# Designing a minibinder against a bacterial DUF3145 protein

The target was a bacterial DUF3145 domain-containing protein, possibly just one domain of it. Its binding site comprised a β-strand and neighbouring helices and loops, where hydrophobic side chains lay among many acidic ones.

Target sequence: MASANNARAKLNQHFVSGWIEIFAAPKALLAHVEWSLERALDCKLQITWSAQPLTPGSFQTRLRFSAPSGRAGEIATALAGWNYLRFDVCEMGGRDSDGARYLGTPSLGLHHATVGKNGDVLISENQIGAILESCYKRGIDFEEEFAKALGVEWEAELAPYRQGQESMRWLHATG

Starting 63-residue binder: MRRYPVNLRVTVRRPDGSTREIVILTIYENPDAPPGERFRLEVRDGDRVFEVTLSEFVALLRQ

Modelled complex:
Amino acid sequence: MASANNARAKLNQHFVSGWIEIFAAPKALLAHVEWSLERALDCKLQITWSAQPLTPGSFQTRLRFSAPSGRAGEIATALAGWNYLRFDVCEMGGRDSDGARYLGTPSLGLHHATVGKNGDVLISENQIGAILESCYKRGIDFEEEFAKALGVEWEAELAPYRQGQESMRWLHATG
Amino acid sequence: MRRYPVNLRVTVRRPDGSTREIVILTIYENPDAPPGERFRLEVRDGDRVFEVTLSEFVALLRQ
């Protein structure tokens, strides 16, 4: 198991727990991914990459982290800049703020959801109402729009990769 | 029909501060179906497990 202790200098900040799952990253991008994670988490990482059989030539890893709020968004934005990555990056909600979860695939791009303390996807009644009204007024297909809002399309694309990661060890980082 | 096991917990926050929680257990996709008919969900609501469309899922969230 790899762990990162370089972020210990920030022990007095309020931290949230989260995860970073990279399902597929081409070999040429591994160093860039590592650098983006190290910068966002403000610590050095020793990442163990495993081959991804579903996309030969690509690699996978997963790590849990503890860091100040906002780092999942920074990571997801950096990862979304690379067109070939498949990922699931999440920070849980904390005492003073909701969390965030970001899913990325090459075909669909970036999906964002607000999450609670336990990682559950949070939706407000007003948000549901707004989607329904917009679809009705503009003649847009509600089923398609709500599937996008829930991230169902992203989950369908990532599901085969999640099964392959079930036996992998989690790495740990504290930022 | 494609079947994707998931475990996606969805919580609706209501204006009065109460919450409603439903778990999506499985996503079913028919990639050959028309746009509004591509997905169905297997959900758990309390002790019940059943299939819904996205529209039916929203109705459950709004109960």
């Amino acid at each position: 198991m790899a762990s990162a202790n370089n972020a210990r200098a920030k022990l007095n900040q309020h931290f949230v727990s989260g995860w970073i799952e990279i399902f597929a990253a081409p070999k040429a991008l591994l160093a860039h991914v590592e650098w983006s994670l190290e910068r966002a988490l403000d610590c050095k990482l020793q990442i163990t990459w495993s081959a991804q059989p579903l996309t030969p030539g690509s690699f996978q890893t997963r790590l849990r982290f503890s860091a100040p709020s906002g780092r999942a968004g920074e990571i997801a934005t950096a990862l979304a800049g690379w067109n070939y990555l498949r990922f699931d990056v999440c920070e849980m909600g904390g005492r003073d703020s909701d969390g965030a979860r970001y899913l990325g695939t090459p075909s669909l791009g970036l999906h964002h959801a607000t999450v609670g303390k336990n990682g559950d996807v949070l939706i407000s009644e007003n948000q549901i109402g707004a989607i329904l009204e917009s679809c009705y007024k503009r003649g847009i297909d509600f089923e398609e729009e709500f599937a996008k809002a829930l991230g169902v399309e992203w989950e369908a694309e990532l599901a085969p990769y999640r099964q392959g990661q079930e036996s992998m060890r989690w790495l740990h980082a504290t930022g | 029909m494609r079947r994707y096991p998931v475990n996606l917990r969805v919580t609706v926050r209501r204006p009065d501060g109460s919450t409603r929680e439903i778990v999506i257990l499985t996503i079913y996709e028919n990639p050959d179906a028309p746009p509004g008919e591509r997905f169905r969900l297997e959900v758990r609501d309390g002790d019940r497990v059943f299939e819904v469309t996205l529209s039916e899922f929203v109705a459950l969230l709004r109960q």

The binder's second strand paired with the target's backbone from Val121 to Glu125, while its helix lay against the target helix bearing Glu143 and Phe146. Below, residues numbered up to 63 are the binder's, and higher numbers are the target's. Each step mutated the parent sequence, meaning the best design so far, and was compared with it. All structures and binding effects were computed rather than measured, and may be mistaken.

1. Grafting p.Leu8Arg/p.Arg13Tyr/p.Phe39His onto the parent sequence greatly loosened its predicted grip. On the second strand, Arg8 gained a salt bridge to Glu155, but Tyr13, being uncharged, lost the one to Asp98. On the fourth, Phe39 had covered Ala147, Val152 and Glu153, whereas the more polar histidine reached only Val152. These losses probably outweighed the gain.

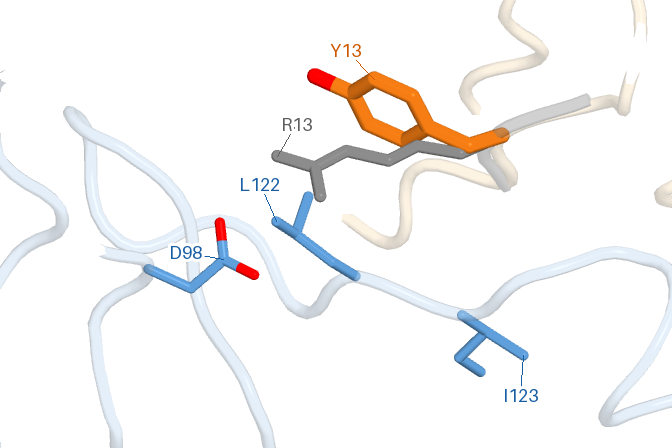
The p.Arg13Tyr mutation beside Asp98, Leu122 and Ile123, with the old side chain gray, the new one orange and target residues blue. Dashes in these pictures mark polar contacts in a single prediction; the text counts only contacts that most of the models share.

2. The short version of the prediction for p.Gly36Gln/p.Arg38Gly/p.Phe39Leu: likely worse binding. The binder's loop gave up Gly36's backbone hydrogen bond to Asp141 and Arg38's salt bridges to Glu144 and Glu153, while Leu39 retained only Val152. Both charge pairing and hydrophobic coverage seemed to suffer.

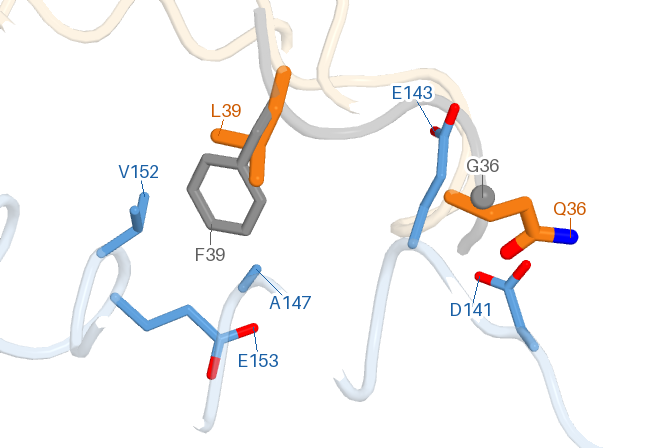
The p.Phe39Leu/p.Gly36Gln mutations near target Asp141, Glu143, Ala147, Val152 and Glu153.

3. As a result of p.Tyr4Phe/p.Leu54Ile/p.Arg62Met, predicted affinity increased. First-strand Phe4 added Pro160 to its contacts with Ala156 and Ala159. In the helix, Ile54 kept leucine's partners, Glu143, Phe146 and Ala147. Met62 stayed against Ile128 but surrendered the Glu125 salt bridge, which Arg14 took up. No single mutation could be credited, and all three entered the parent sequence.

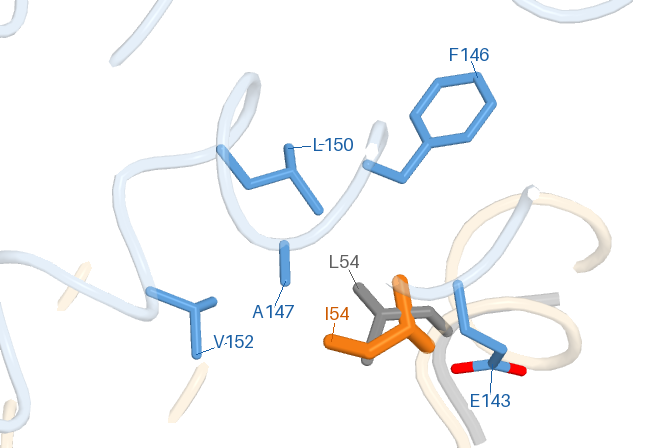
The p.Leu54Ile mutation among target Glu143, Phe146 and Ala147.

4. Adding p.Phe4Ala/p.Pro35Glu/p.Arg38Tyr left the modelled grip about the same. Ala4 only grazed the target and Glu35 lost proline's contact with Glu144. Arg38, barely engaged in this parent, gave way to a tyrosine with a backbone hydrogen bond to Glu143. A ring at position 4 thus appeared dispensable, though compensation was possible. The parent sequence was kept.

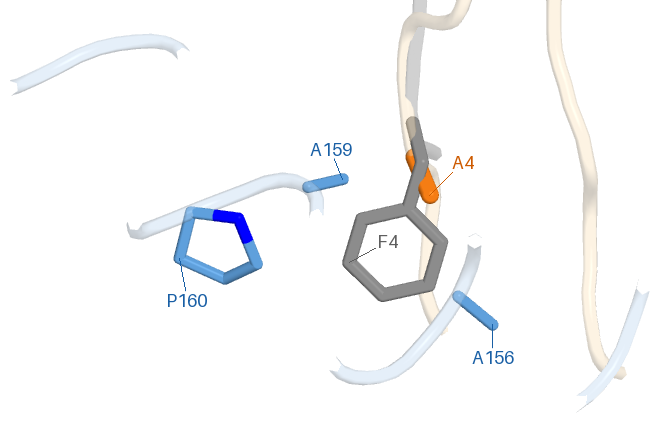
The p.Phe4Ala mutation opposite target Ala156, Ala159 and Pro160.

5. The computed verdict on p.Phe4Leu/p.Arg14Gln/p.Phe39Tyr: likely much worse binding. Leu4 touched only Ala156, Gln14 lost the Glu125 salt bridge, and Tyr39 no longer reached Glu153. Since alanine had been tolerated at position 4, suspicion fell on the lost charge or the hydroxyl added near hydrophobic Ala147 and Val152.

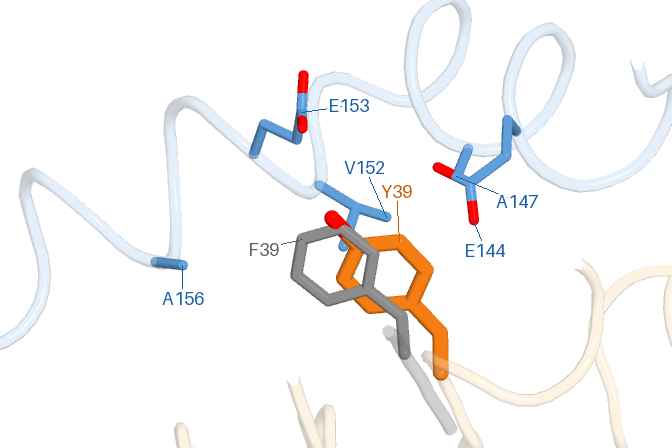
The p.Phe39Tyr mutation beside target Ala147, Val152 and Glu153.

6. With p.Arg9Met/p.Pro35Leu/p.Leu61Ile, computed affinity decreased. All three positions kept their partners, and Ile61 added Phe146, so their contacts did not explain the decline. Removing a positive charge beside Asp120 may have mattered, as may the backbone hydrogen bonds lost at Gly36 and Ile54.

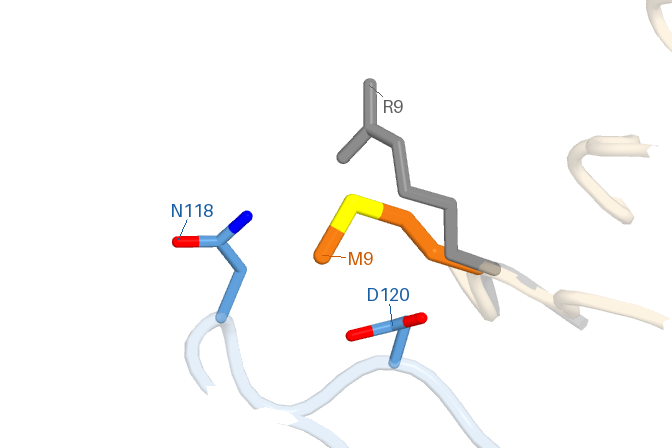
The p.Arg9Met mutation near target Asn118 and Asp120.

7. Introducing p.Arg9Ile/p.Glu29Tyr/p.Phe57Val weakened the predicted hold. Ile9 preserved strand pairing but again removed the charge beside Asp120, and third-strand Tyr29 lost a faint contact with Ala156. In the helix, Phe57 had rested against Leu150, which the shorter valine scarcely reached, plausibly leaving that hydrophobic patch underfilled.

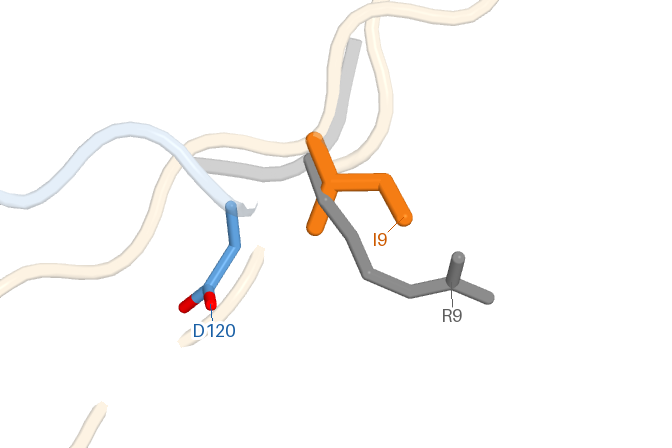
The p.Arg9Ile mutation next to target Asp120.

8. In short, p.Phe4Tyr/p.Pro15Asn/p.Glu29Leu was predicted to improve binding. Pro15, just past the second strand, had merely leaned on Glu125. Asparagine, which has a backbone NH and a polar side chain, added hydrogen bonds to Glu125 and Asn126, although Arg14's salt bridge disappeared. Tyr4 gave up Pro160 and Leu29 only brushed the target, making Asn15 the likeliest contributor, though it was not tested alone. All three were carried forward.

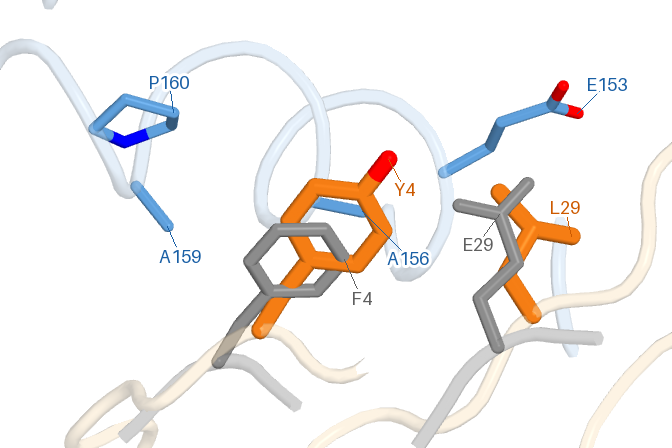
The p.Phe4Tyr/p.Glu29Leu mutations along target Glu153, Ala156, Ala159 and Pro160.

9. Following p.Leu8Gln/p.Gly36Leu/p.Leu41Phe, expected affinity fell. Position 8 shifted from Glu155 to Val121, and fourth-strand Phe41 reached Leu150 as Val10 lost it. Leu36 touched Glu143 but lacked the backbone bond to Asp141, suggesting that this loop benefited from glycine's flexibility.

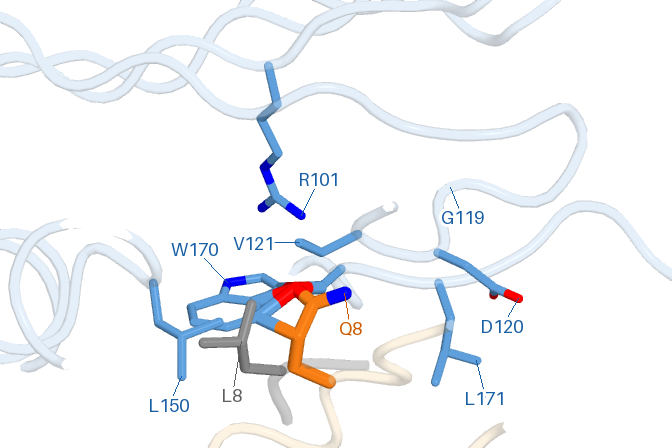
The p.Leu8Gln mutation with target Asp120, Val121 and Leu150.

10. Grafting on p.Asn15Leu/p.Arg38Phe/p.Leu41Met loosened the modelled grip. Leu15 kept the backbone bond to Glu125, but its hydrocarbon side chain could not hydrogen-bond to Asn126. Phe38 forfeited this parent's salt bridges to Glu144 and Glu153, and Met41 drew back from Val152. The missing polar interactions offered a plausible explanation.

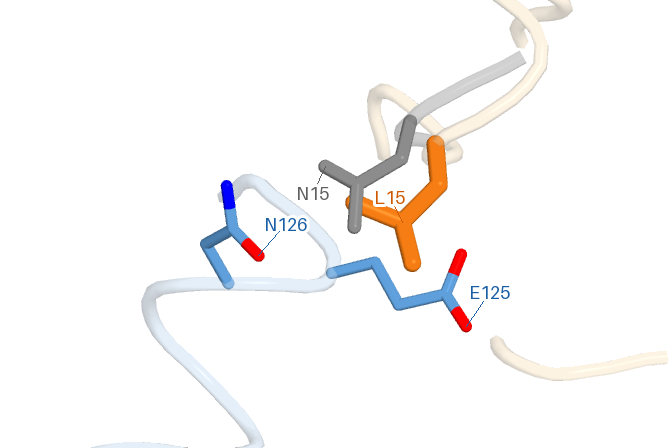
The p.Asn15Leu mutation beside target Glu125 and Asn126.

11. The short version for p.Arg13Gln/p.Leu29Trp/p.Gly36Val: weaker predicted binding. Gln13 maintained strand pairing without the Asp98 salt bridge, and Val36 lost the bond to Asp141. Despite its bulk, Trp29 only skimmed Glu153, apparently offering little in return.

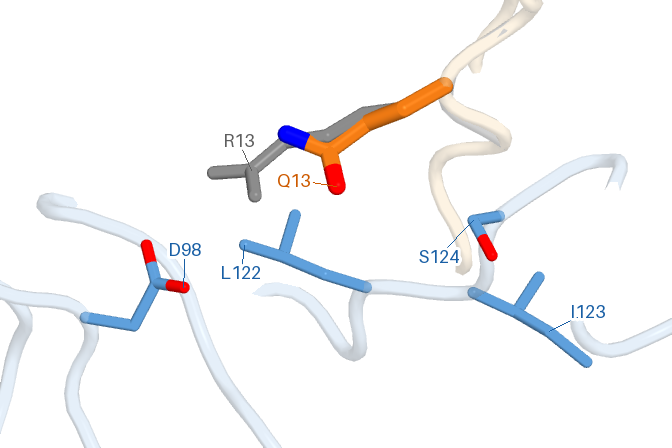
The p.Arg13Gln mutation near target Asp98, Leu122, Ile123 and Ser124.

12. As a result of p.Thr11Arg/p.Asn15Pro/p.Ile54Leu, predicted affinity decreased. Second-strand Arg11 replaced a hydrogen bond to Asp120 with a salt bridge, and Arg14 regained Glu125. However, Pro15 lost both of asparagine's hydrogen bonds, and Leu54 lacked the backbone bond to Glu143. Extra charge pairing seemingly could not offset the two reversions.

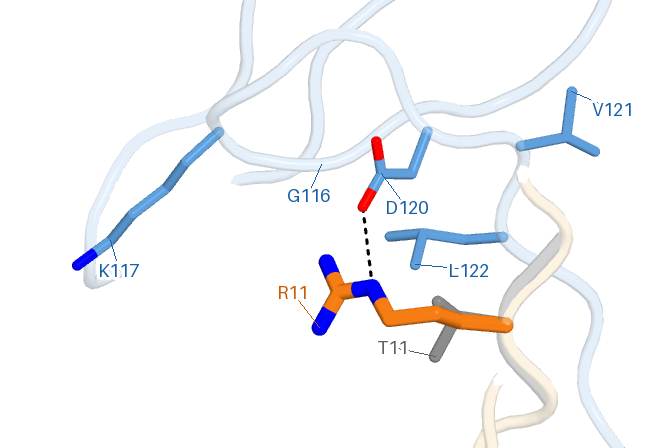
The p.Thr11Arg mutation alongside target Asp120, Val121 and Leu122.

13. Placing p.Tyr4Asn/p.Ile27Lys/p.Met62Ile in the parent sequence sharply weakened its computed hold. Third-strand Ile27 had spanned Val152, Glu155 and Ala156; lysine bridged to Glu153 but abandoned the last two. Asn4 lost Ala159 and Ile62 lost Ile128. One new ion pair was apparently a poor exchange for this much nonpolar contact.

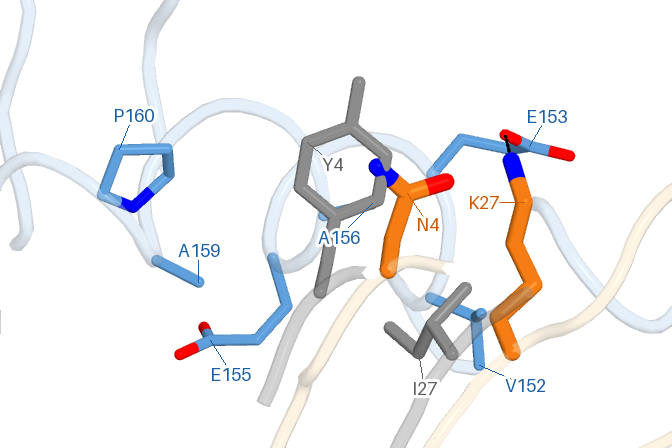
The p.Ile27Lys/p.Tyr4Asn mutations facing target Val152, Glu153, Glu155, Ala156 and Ala159.

14. The computed verdict on p.Leu8Asp/p.Arg13Ser/p.Asn15Lys: likely worse binding. Asp8 brought a presumably repulsive negative charge close to Glu155. The short Ser13 lost Asp98 and Leu122, and Lys15 lost Asn126. Backbone bonds at both positions survived, pointing to the side chains as the cause.

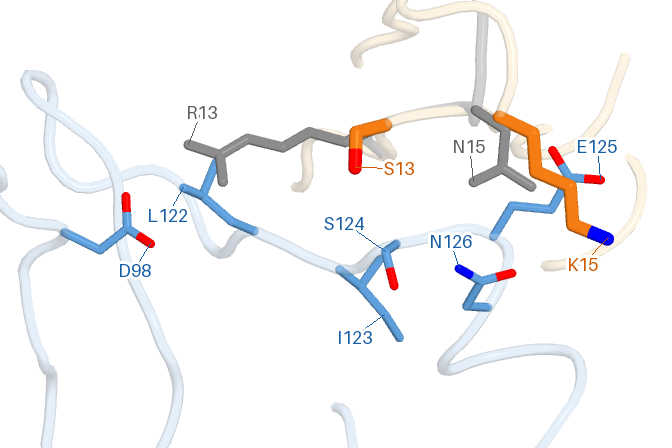
The p.Arg13Ser/p.Asn15Lys mutations with target Asp98, Leu122, Glu125 and Asn126.

15. With p.Val12Phe/p.Ile54Asn/p.Val58Ala, predicted affinity roughly held. Second-strand Phe12 extended beyond Ile123 to Ser124, Glu125 and Ile128, while helical Ala58 exchanged Ile128 for Phe142. Asn54 lost Phe146 but added a hydrogen bond to Glu143's backbone. Gains and losses may have cancelled, and the parent sequence stayed.

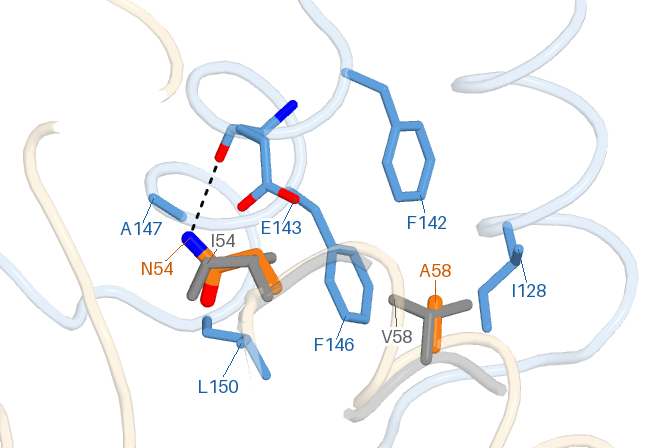
The p.Ile54Asn/p.Val58Ala mutations among target Ile128, Phe142, Glu143 and Phe146.

16. Adding p.Ile27Thr/p.Arg38Pro/p.Ser55Glu greatly loosened the predicted grip. The smaller Thr27 hardly reached Val152 and Ala156, and Pro38 lost both salt bridges. In the helix, Ser55 had hydrogen-bonded to Glu143, whereas glutamate confronted it with a like charge. Any of these could have contributed.

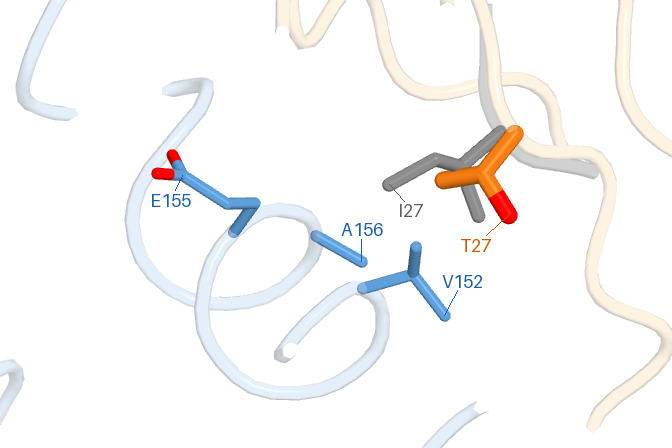
The p.Ile27Thr mutation opposite target Val152, Glu155 and Ala156.

17. In brief, p.Arg13Gln/p.Ile54Leu/p.Phe57His was expected to make binding far worse. Gln13 and His57 had no lasting target contacts, and Leu54 moved from Phe146 and Ala147 toward Phe142. Gln13 had preserved strand pairing in step 11, so this combination seemed to shift the binder, perhaps because histidine suited Leu150 poorly.

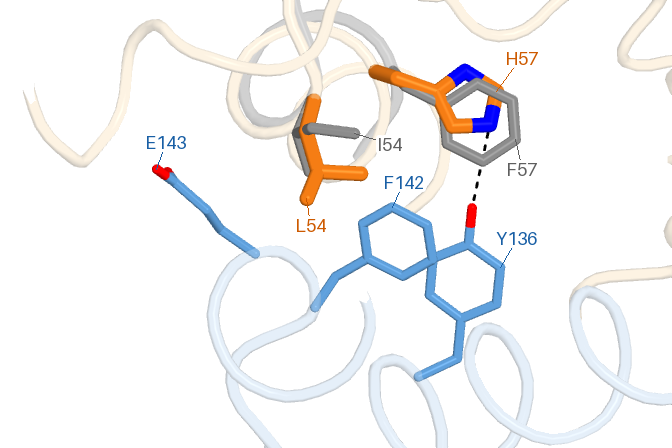
The p.Ile54Leu/p.Phe57His mutations near target Tyr136, Phe142 and Glu143, with the old binder overlaid on the new pose.

18. Following p.Val6Tyr/p.Arg9Val/p.Ile54Met, expected affinity dropped. Loop residue Tyr6 gained a hydrogen bond to Leu150's backbone, but Val9 lost arginine's bond to the Asn118 backbone, and Met54 lost its backbone bond to Glu143. The binder's Glu21 also lay close to Asp120, a repulsion that Arg9 might previously have eased.

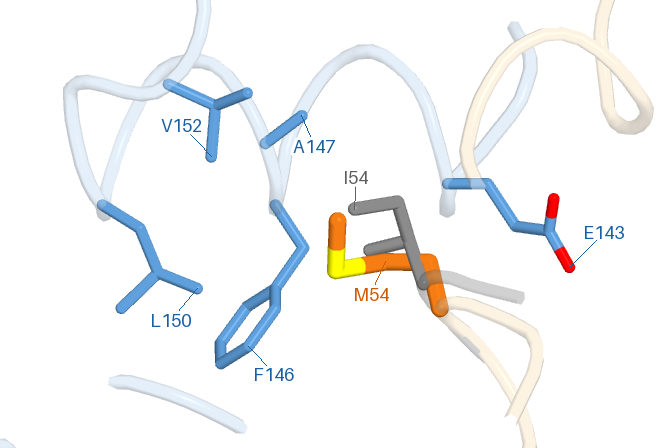
The p.Ile54Met mutation beside target Glu143, Phe146 and Ala147.

The best design came from step 8 and was predicted to bind far better than the start. It carried p.Pro15Asn/p.Glu29Leu/p.Leu54Ile/p.Arg62Met, position 4 having returned to tyrosine.

Final sequence: MRRYPVNLRVTVRRNDGSTREIVILTIYLNPDAPPGERFRLEVRDGDRVFEVTISEFVALLMQ

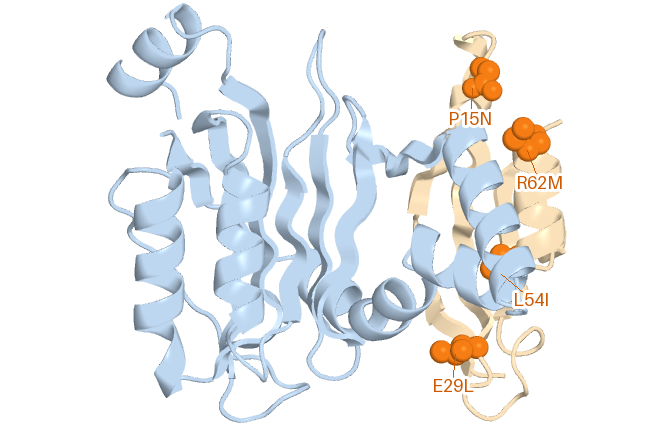
The final complex, with the target pale blue, the binder pale orange and side chains that differ from the start as orange spheres.

Because mutations always came in groups, preferences at individual positions remained inferences. The predictions favored a paired strand across binder positions 9 to 13, with arginines at both ends facing target Asp120 and Asp98, followed by a hydrogen-bonding Asn15. They also favored hydrophobic Ile27, Phe39, Ile54 and Phe57 over the target's Phe146, Ala147, Leu150 and Val152. Around that patch, flexible Gly36, positive Arg38 and small, polar Ser55 suited the acidic rim, although Arg38 was replaceable in one combination, as were Ile54 and the ring at position 4.

The predictions disfavored acidic side chains beside target Glu143 or Glu155, smaller or more polar residues at binder positions 27, 39 and 57, added bulk at 36, and removal of the positive charge at 9 or 13.